Engineer: The target is an SRPBCC family protein from a Chloroflexota bacterium: MTKTKFDHITVQNDIHIHASPKSALATLSSPREYPLFLPSQISDFFPSGDGFSCKLSLPLLTETFSLTRTASDNFPVQYTATDQSRLRTLSWELTPESEREIHVRLVITIKKPRGILKTILEPLVLPVHLTQMARDTLWGLKQLLEN

The starting antibody Fv, with heavy (HC) and light (LC) chains each numbered sequentially, is: VH: QVQLTESGPGLVAPSQSLSITCTVSGFPLKLYAMHWVRQPPGKGLEWLVVILSNGDKTYNSALKSRLSISKDNSKSQVFLKMNSLQTDDTAMYYCARMDDPDYWGQGTTLTVSS VL: DIELTQSPATLSVTPGDSVSLSCRASQSIKLVLHWYQQKSHESPRLLIKYASKLMSGIPSRFSGSGSGTDFTLSINSVETEDFGMYFCQQAYYEQLTFGGGTKLEIK

Here is the predicted structure of the unmutated complex.
């Protein structure tokens, strides 16, 4: 029985941060810290257990989502959806460059739309906005960890 | 224009149940978390409950056995129920959208007296 | 649950004075501390989020500082419209809690 593996859109961005791997892990593993660095496209934050919920506001994609942390005491740090939202996973990868220099990669997966019209329109618009959201998220994290 | 309006019974006897409705306008209720907060006369604010946009709920643990919250997105209404009322449940009851910007109703007074 | 202790309970001041209001958390809430103003017979209004972020439309004489367990709301040159109650609120934990409040009143 064959399952389709390509029903998702993957968005990733990277940033260099002047911070320790330990401080990055502590921040990204703690759902309660996310409102300190999440960008304006992600609002209405509420922490819940080992996860959180928010509202995502992008052109052609406005929804609420709920995530929970997958068990991990080290990188990669991963959150997975607990609801039926299109946002499925949020994952963090880290490469230490020195004691105070890290390279952080954010990977987000989102279900493809249903319906013919959205399937045509979204590839023209949504990737730019998803990329900008991921970039803004990484910038917020950089500002939080370097101050 | 965002508006929140609470409506409730005003005066109730002890041991009865409270039902308060928050009617919202100017935003789609299905996309926001909604909170209830109360304030006894001359006292501070006490958070009661949140209902998230997806319908998930978290209750103040001290009051959880007596509280329930629900909503009707199509009517733009949030409902608070509280059972087994006591005189110390006398307070102003607010519904609120506690995001940036925040929006609060004007509140509705509940008096529990025999 | 997180207890927020506000002090003093009451501040009596003359317009033009500068004041500081304290909020202390029973354990660390990082920066996730919000300040609300409530004037007489009005609903609360958000002044500051995340310890120091001033909300749009709030006068710049208001400022916030602190982290961890100790937080301060400062009002530089109090105006007559500033009298009322001030509450801190933590949103770091899912059991949201408010402080007991500080009353700012005219001397």
């Amino acid at each position: 029985m064959t399952k389709t593996k390509f029903d998702h859109i993957t968005v990733q961005n990277d940033i260099h941060i002047h911070a320790s791997p330990k401080s990055a892990l502590a921040t990204l593993s703690s759902p309660r810290e996310y409102p300190l660095f999440l960008p304006s496209q992600i609002s209405d934050f509420f922490p819940s257990g080992d996860g959180f919920s928010c509202k995502l506001s992008l052109p052609l994609l406005t929804e609420t989502f709920s995530l929970t942390r997958t068990a991990s005491d080290n990188f990669p740090v991963q959150y997975t959806a607990t609801d039926q939202s299109r946002l499925r996973t949020l994952s963090w990868e880290l490469t230490p460059e020195s004691e105070r220099e890290i390279h952080v990669r954010l990977v987000i997966t989102i279900k493809k739309p249903r319906g013919i019209l959205k399937t045509i329109l979204e590839p023209l618009v949504l990737p730019v906005h998803l990329t900008q959201m991921a970039r803004d998220t990484l910038w917020g994290l950089k500002q939080l960890l370097e101050n | 224009q965002v508006q929140l309006t609470e409506s409730g019974p005003g005066l109730v006897a002890p041991s009865q149940s409270l039902s308060i409705t928050c009617t919202v306008s100017g935003f789609p209720l299905k996309l926001y978390a909604m909170h209830w907060v109360r304030q006894p006369p001359g006292k501070g604010l006490e958070w009661l409950v949140v209902i998230l946009s997806n319908g998930d709920k978290t209750y103040n643990s001290a009051l959880k056995s007596r509280l329930s919250i629900s909503k009707d997105n199509s009517k733009s209404q949030v409902f608070l129920k509280m059972n087994s009322l006591q005189t110390d449940d006398t307070a102003m009851y607010y519904c609120a959208r506690m995001d940036d910007p925040d929006y609060w109703g004007q509140g509705t007074t509940l008096t529990v007296s025999s | 649950d997180i207890e927020l202790t506000q002090s003093p309970a009451t501040l009596s001041v003359t317009p033009g004075d500068s004041v500081s209001l304290s909020c202390r958390a029973s354990q660390s809430i990082k920066l996730v501390l919000h300040w609300y103003q409530q004037k007489s017979h009005e609903s609360p209004r958000l002044l500051i989020k995340y310890a120091s972020k001033l909300m749009s439309g709030i006068p710049s004489r208001f400022s916030g500082s602190g982290s961890g367990t100790d937080f301060t709301l400062s009002i530089n040159s109090v105006e007559t419209e500033d009298f009322g109650m001030y509450f801190c609120q933590q949103a770091y934990y899912e059991q949201l809690t408010f402080g007991g409040g500080t009353k700012l009143e005219i001397k």

Analyst: All structures and binding outcomes here are computed, not measured.

Engineer: How does Y to Q at LC position 50 affect recognition of the target?

Analyst: Predicted recognition suffers badly. In this CDR-L2 position, tyrosine rests against the target's helical P35, and with glutamine the complex cannot be placed reliably. Rings stack well on proline, which may be what glutamine lacks.

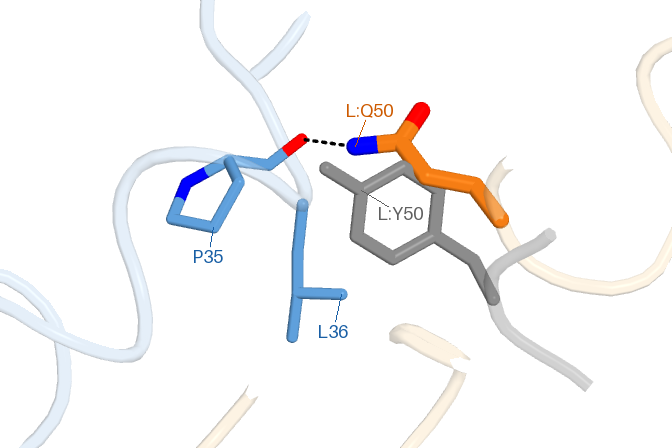
LC Y50Q near target P35 and L36, with the old side chain gray, the new one orange and target residues blue. Only one of the repeated predictions is pictured each time, with dashes for its possible hydrogen bonds; the text counts only contacts that most of the models share.

Engineer: With Y to E at LC position 92, is the complex more or less stable?

Analyst: Much less stable, by prediction. This CDR-L3 tyrosine lies against target R32 and hydrogen-bonds to it through the backbone. The mutant has no dependable pose. Glutamate might seem to suit arginine, but it removes the ring and could repel target E33.

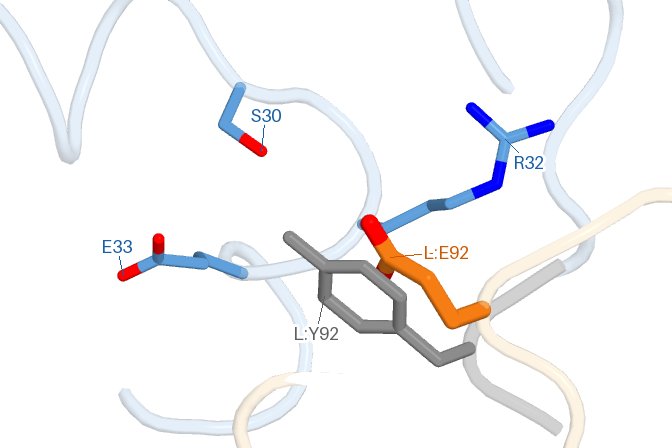
LC Y92E near target S30, R32 and E33.

Engineer: Would L to G at HC position 52, with D to Y at HC position 99, beat the incumbent?

Analyst: It is expected to fall far short. L52 in CDR-H2 covers target F46, while D99 in CDR-H3 bonds to target D44's backbone despite their like charges. The mutant's placement is uncertain, so lost packing and added bulk are both suspects.

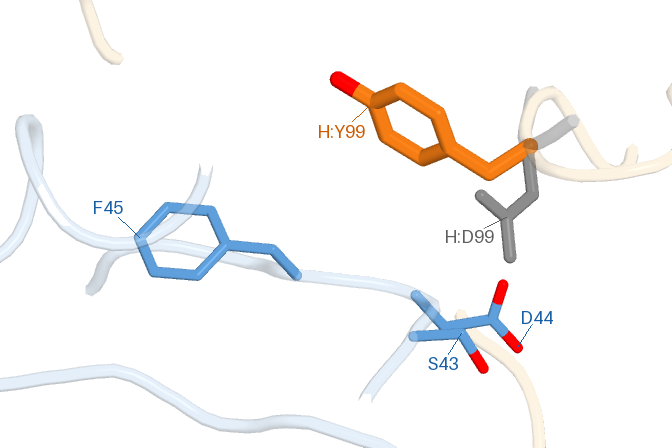
HC D99Y near target S43, D44 and F45.

Engineer: How does a mutant with L to E at HC position 31, L to I at LC position 31 and Y to H at LC position 92 stack up?

Analyst: Far behind in predicted binding, with no trustworthy pose. Both leucines only graze the target, so losing Y92's fit against target R32 is a plausible cause, though nothing isolates it.

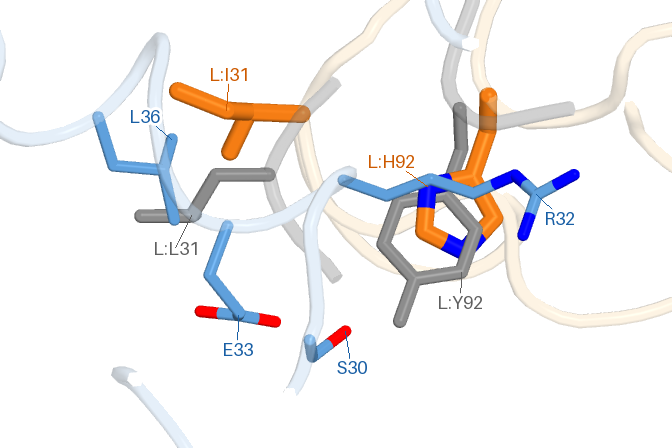
LC Y92H and L31I near target R32, E33 and L36.

Engineer: Is T to F at HC position 58 beneficial for engagement?

Analyst: Yes, it is predicted to be. Threonine already touches target F46; phenylalanine keeps that contact and reaches S48 on the same strand. The broader nonpolar surface probably outweighs LC E94 losing its packing against target P47. This mutant becomes the incumbent.

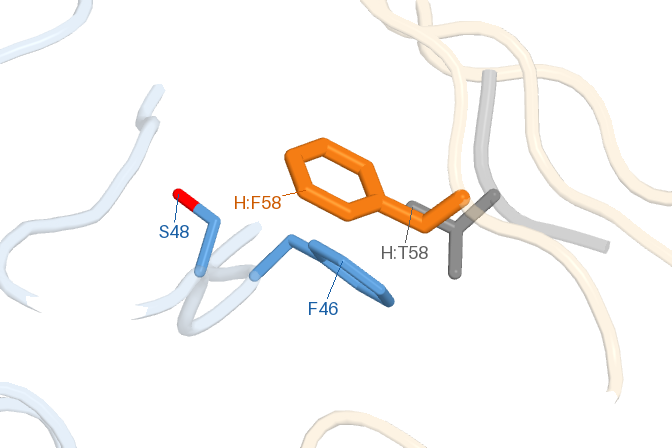
HC T58F near target F46 and S48.

Engineer: Do L to F at HC position 31 and Y to W at LC position 93 make the binder stickier?

Analyst: No, far less sticky in the model. F31 gains contact with target T62 and a backbone hydrogen bond to K55, and W93 still lies against target R32. But HC Y32 and A33 lose hydrogen bonds to target K55 and D44, and HC L52 leaves target F46. The larger rings may shift the fit.

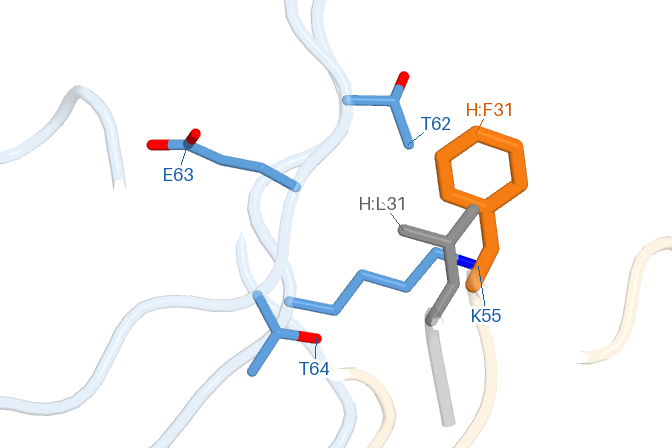
HC L31F near target K55, T62, E63 and T64.

Engineer: What happens to recognition with D to N at HC position 99, Y to I at LC position 92 and Y to E at LC position 93?

Analyst: It suffers greatly in the prediction. N99 replaces a like-charge pairing with a hydrogen bond to target D44. However, I92 keeps target R32 while losing E33, and E93 hardly reaches R32. Removing both rings may cost more than the charge relief returns.

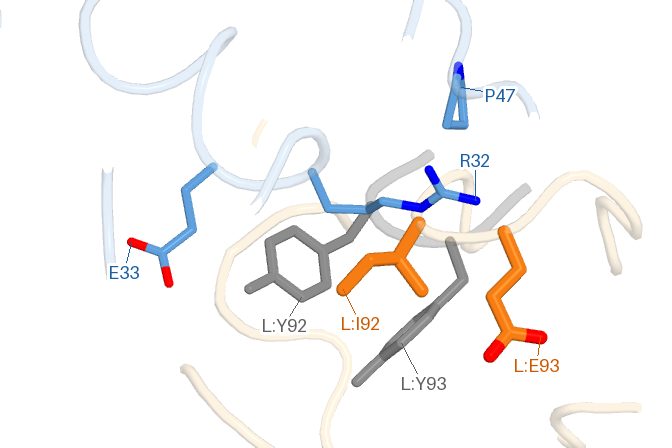
LC Y92I and Y93E near target R32, E33 and P47.

Engineer: Do A to Q at LC position 91 and Y to F at LC position 93 raise or lower stability?

Analyst: They lower predicted stability. Alanine only brushes target P47, whereas glutamine bonds to target F45's backbone, and F93 still rests on target R32. These contacts don't explain the decline.

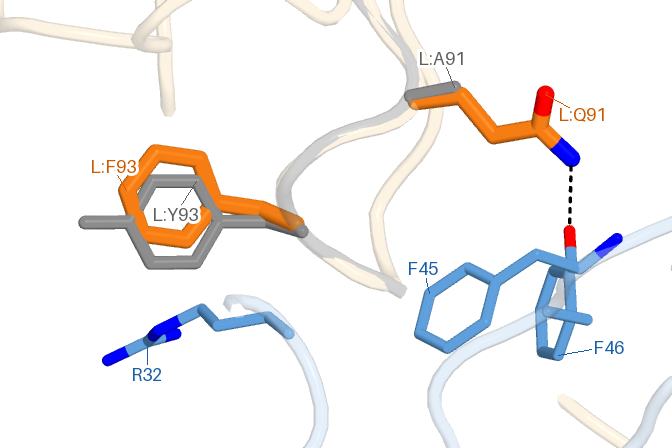
LC Y93F and A91Q near target R32, F45 and F46.

Engineer: Would S to T at HC position 53 outdo the incumbent?

Analyst: Probably not; its computed binding is far weaker. Both residues touch and hydrogen-bond to target T64. The added methyl may fit poorly in CDR-H2, but the contacts show no cause.

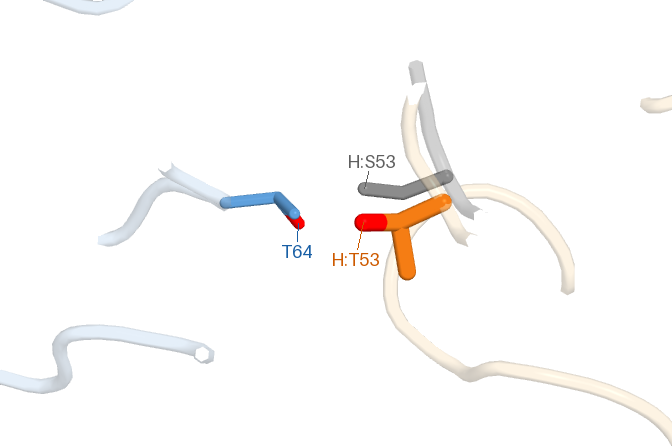
HC S53T near target T64.

Engineer: Where does L to I at HC position 52 rank?

Analyst: Far behind on predicted binding. Both isomers lie against target F46, so the contacts leave this unexplained. Branching closer to the backbone may be awkward here.

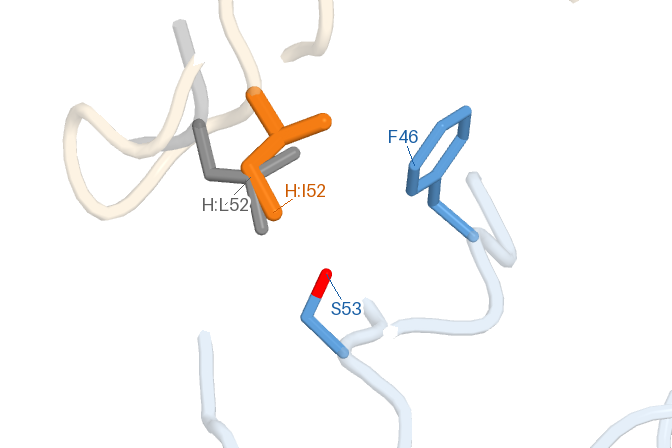
HC L52I near target F46 and S53.

Engineer: Is S to T at HC position 53 beneficial together with V to A at LC position 32?

Analyst: No, the pair is predicted to be strongly detrimental. T53 keeps the contacts with target T64, while A32 loses valine's faint touch on target P35 and L36. Threonine alone already does badly, so alanine's share is unclear.

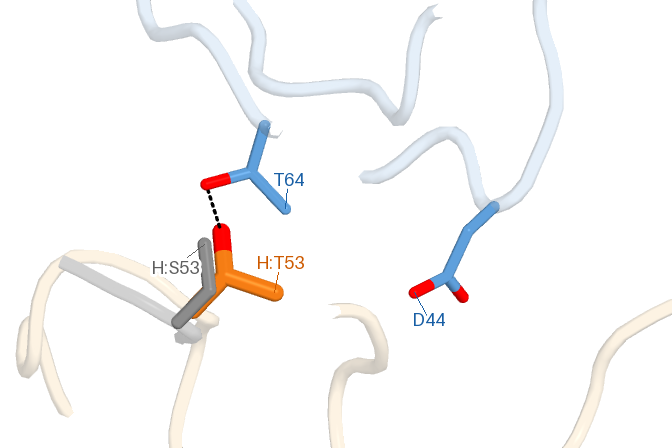
HC S53T near target D44 and T64.

Engineer: Is the binder stickier with D to S at HC position 99 and A to S at LC position 91?

Analyst: Yes, stickier by prediction. S99 withdraws a negative charge from beside target D44, in a loop, and scarcely touches it. Position 91 grazes target P47 either way. Reduced repulsion is the likely benefit, even though HC A33 loses its backbone bond to D44, but neither edit is isolated. Both carry forward.

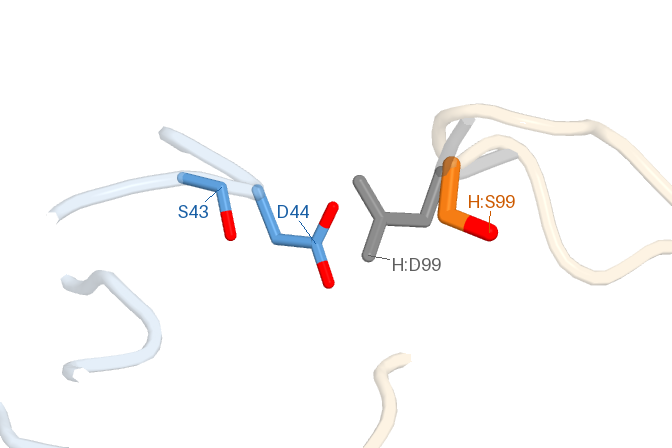
HC D99S near target S43 and D44.

Engineer: How do F to T at HC position 58 and Y to W at LC position 92 affect recognition?

Analyst: Modelled recognition drops sharply. T58 gives up target S48 and most of its contact with F46, undoing an earlier gain. W92 spreads across target R32, E33 and L36 but loses tyrosine's hydrogen bond to E33. Both edits may contribute.

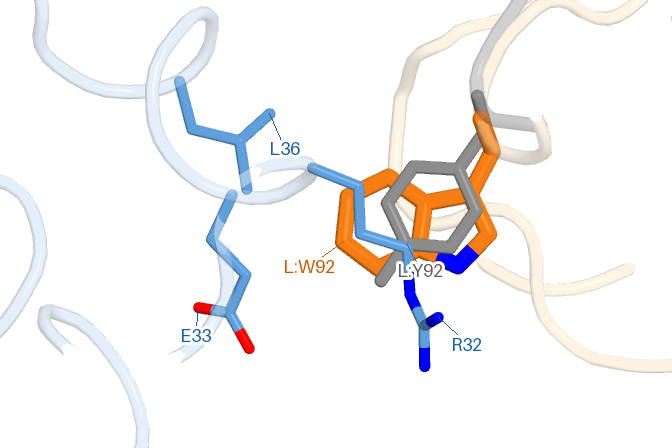
LC Y92W near target R32, E33 and L36.

Engineer: Is the complex more or less stable with L to F at HC position 52 and K to Y at LC position 30?

Analyst: Much less stable in the prediction, with no reliable pose. The edits replace the leucine on target F46 and a lysine that salt-bridges target E33 and touches L36. Either ring could be too bulky.

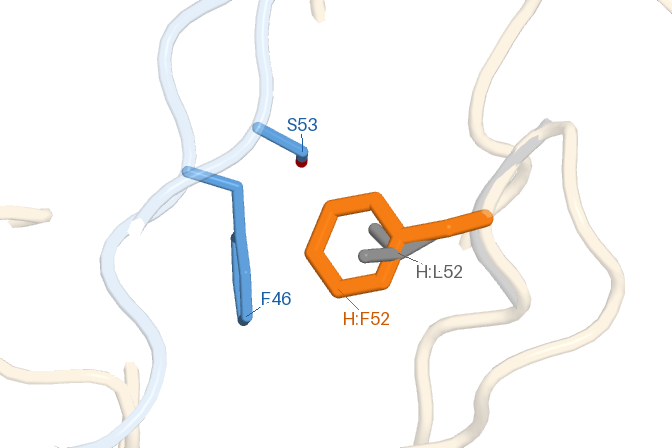
HC L52F near target F46 and S53, with the mutant laid onto the earlier design's pose.

Engineer: Would K to S at LC position 30, with L to Y at LC position 96, beat the incumbent?

Analyst: Most likely yes, according to the model. S30 trades the salt bridge to target E33 for a hydrogen bond, and Y96 replaces leucine against target F46. LC L31 and Y92 gain packing on target L36 and E33, respectively. A shorter side chain may let the helix sit closer, or the ring may suit F46 better. Both edits are kept.

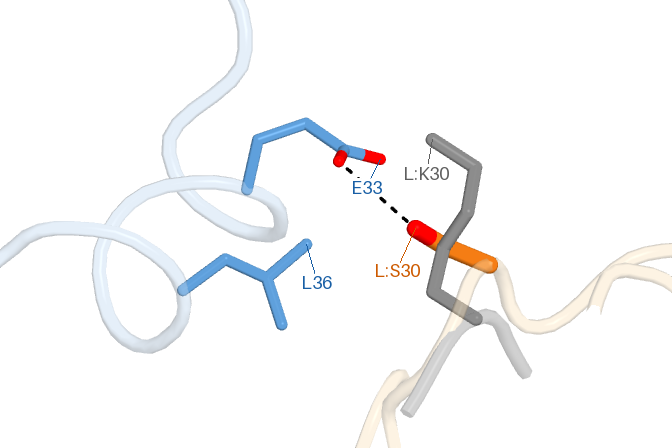
LC K30S near target E33 and L36.

Engineer: How does a mutant with K to S at HC position 30, S to A at HC position 53 and V to I at LC position 32 compare?

Analyst: Ahead on predicted binding. I32 settles against target L36, which valine only skims, plausibly filling a nonpolar gap. A53 touches target T64 without serine's hydrogen bond, suggesting that small size matters more there. HC S30 brushes T64, where lysine makes no lasting contact, and HC L31 now packs against target T62 and E63. The credit cannot be divided, and all three carry forward.

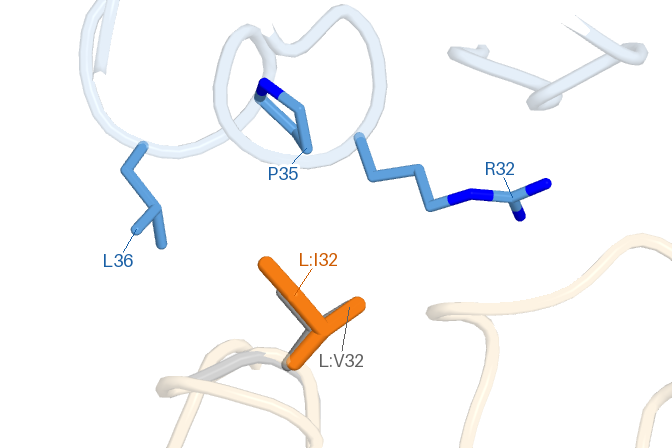
LC V32I near target R32, P35 and L36.

Engineer: Is D to E at HC position 100 beneficial?

Analyst: No, it is predicted to be inconsequential. Both acids hardly reach target D44, and the charge is unchanged. LC E94 loses packing against target P47 and S48 without apparent cost. The incumbent stays.

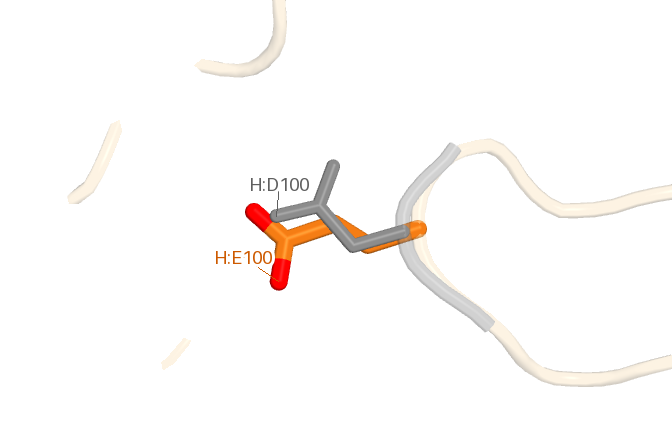
HC D100E, with no target residue close enough to be drawn.

Engineer: Which design is best overall?

Analyst: The one with HC S30, A53, F58 and S99 and LC S30, I32, S91 and Y96, predicted to bind far better than the start, in a confidently modelled complex: VH: QVQLTESGPGLVAPSQSLSITCTVSGFPLSLYAMHWVRQPPGKGLEWLVVILANGDKFYNSALKSRLSISKDNSKSQVFLKMNSLQTDDTAMYYCARMSDPDYWGQGTTLTVSS VL: DIELTQSPATLSVTPGDSVSLSCRASQSISLILHWYQQKSHESPRLLIKYASKLMSGIPSRFSGSGSGTDFTLSINSVETEDFGMYFCQQSYYEQYTFGGGTKLEIK

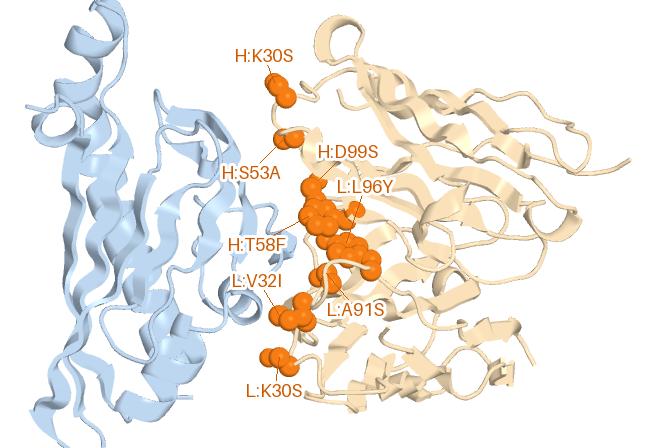
The final complex, with the target pale blue, the binder pale orange and side chains that differ from the start as orange spheres.

Engineer: What does this target want from a binder?

Analyst: The predictions favor nonpolar cover for target F46, from HC V50, L52 and F58 and LC Y96. Along the target's helix, they favor LC tyrosines, with Y50 on P35 and Y92 and Y93 on R32, plus aliphatic LC L31 and I32 on L36. Polar contacts complete the fit: LC S30 and Y92 bond to target E33, LC E94 to target R32 and G49's backbone, and HC N54 to target S66.

They also favor a small residue at HC 53 and, less certainly, a small neutral one at HC 99 beside target D44. They argue against branching near the backbone at HC 52 or 53 and against glutamine at LC 50. Every mutant replacing LC Y92 or HC L52 fares much worse, though most carry other edits too.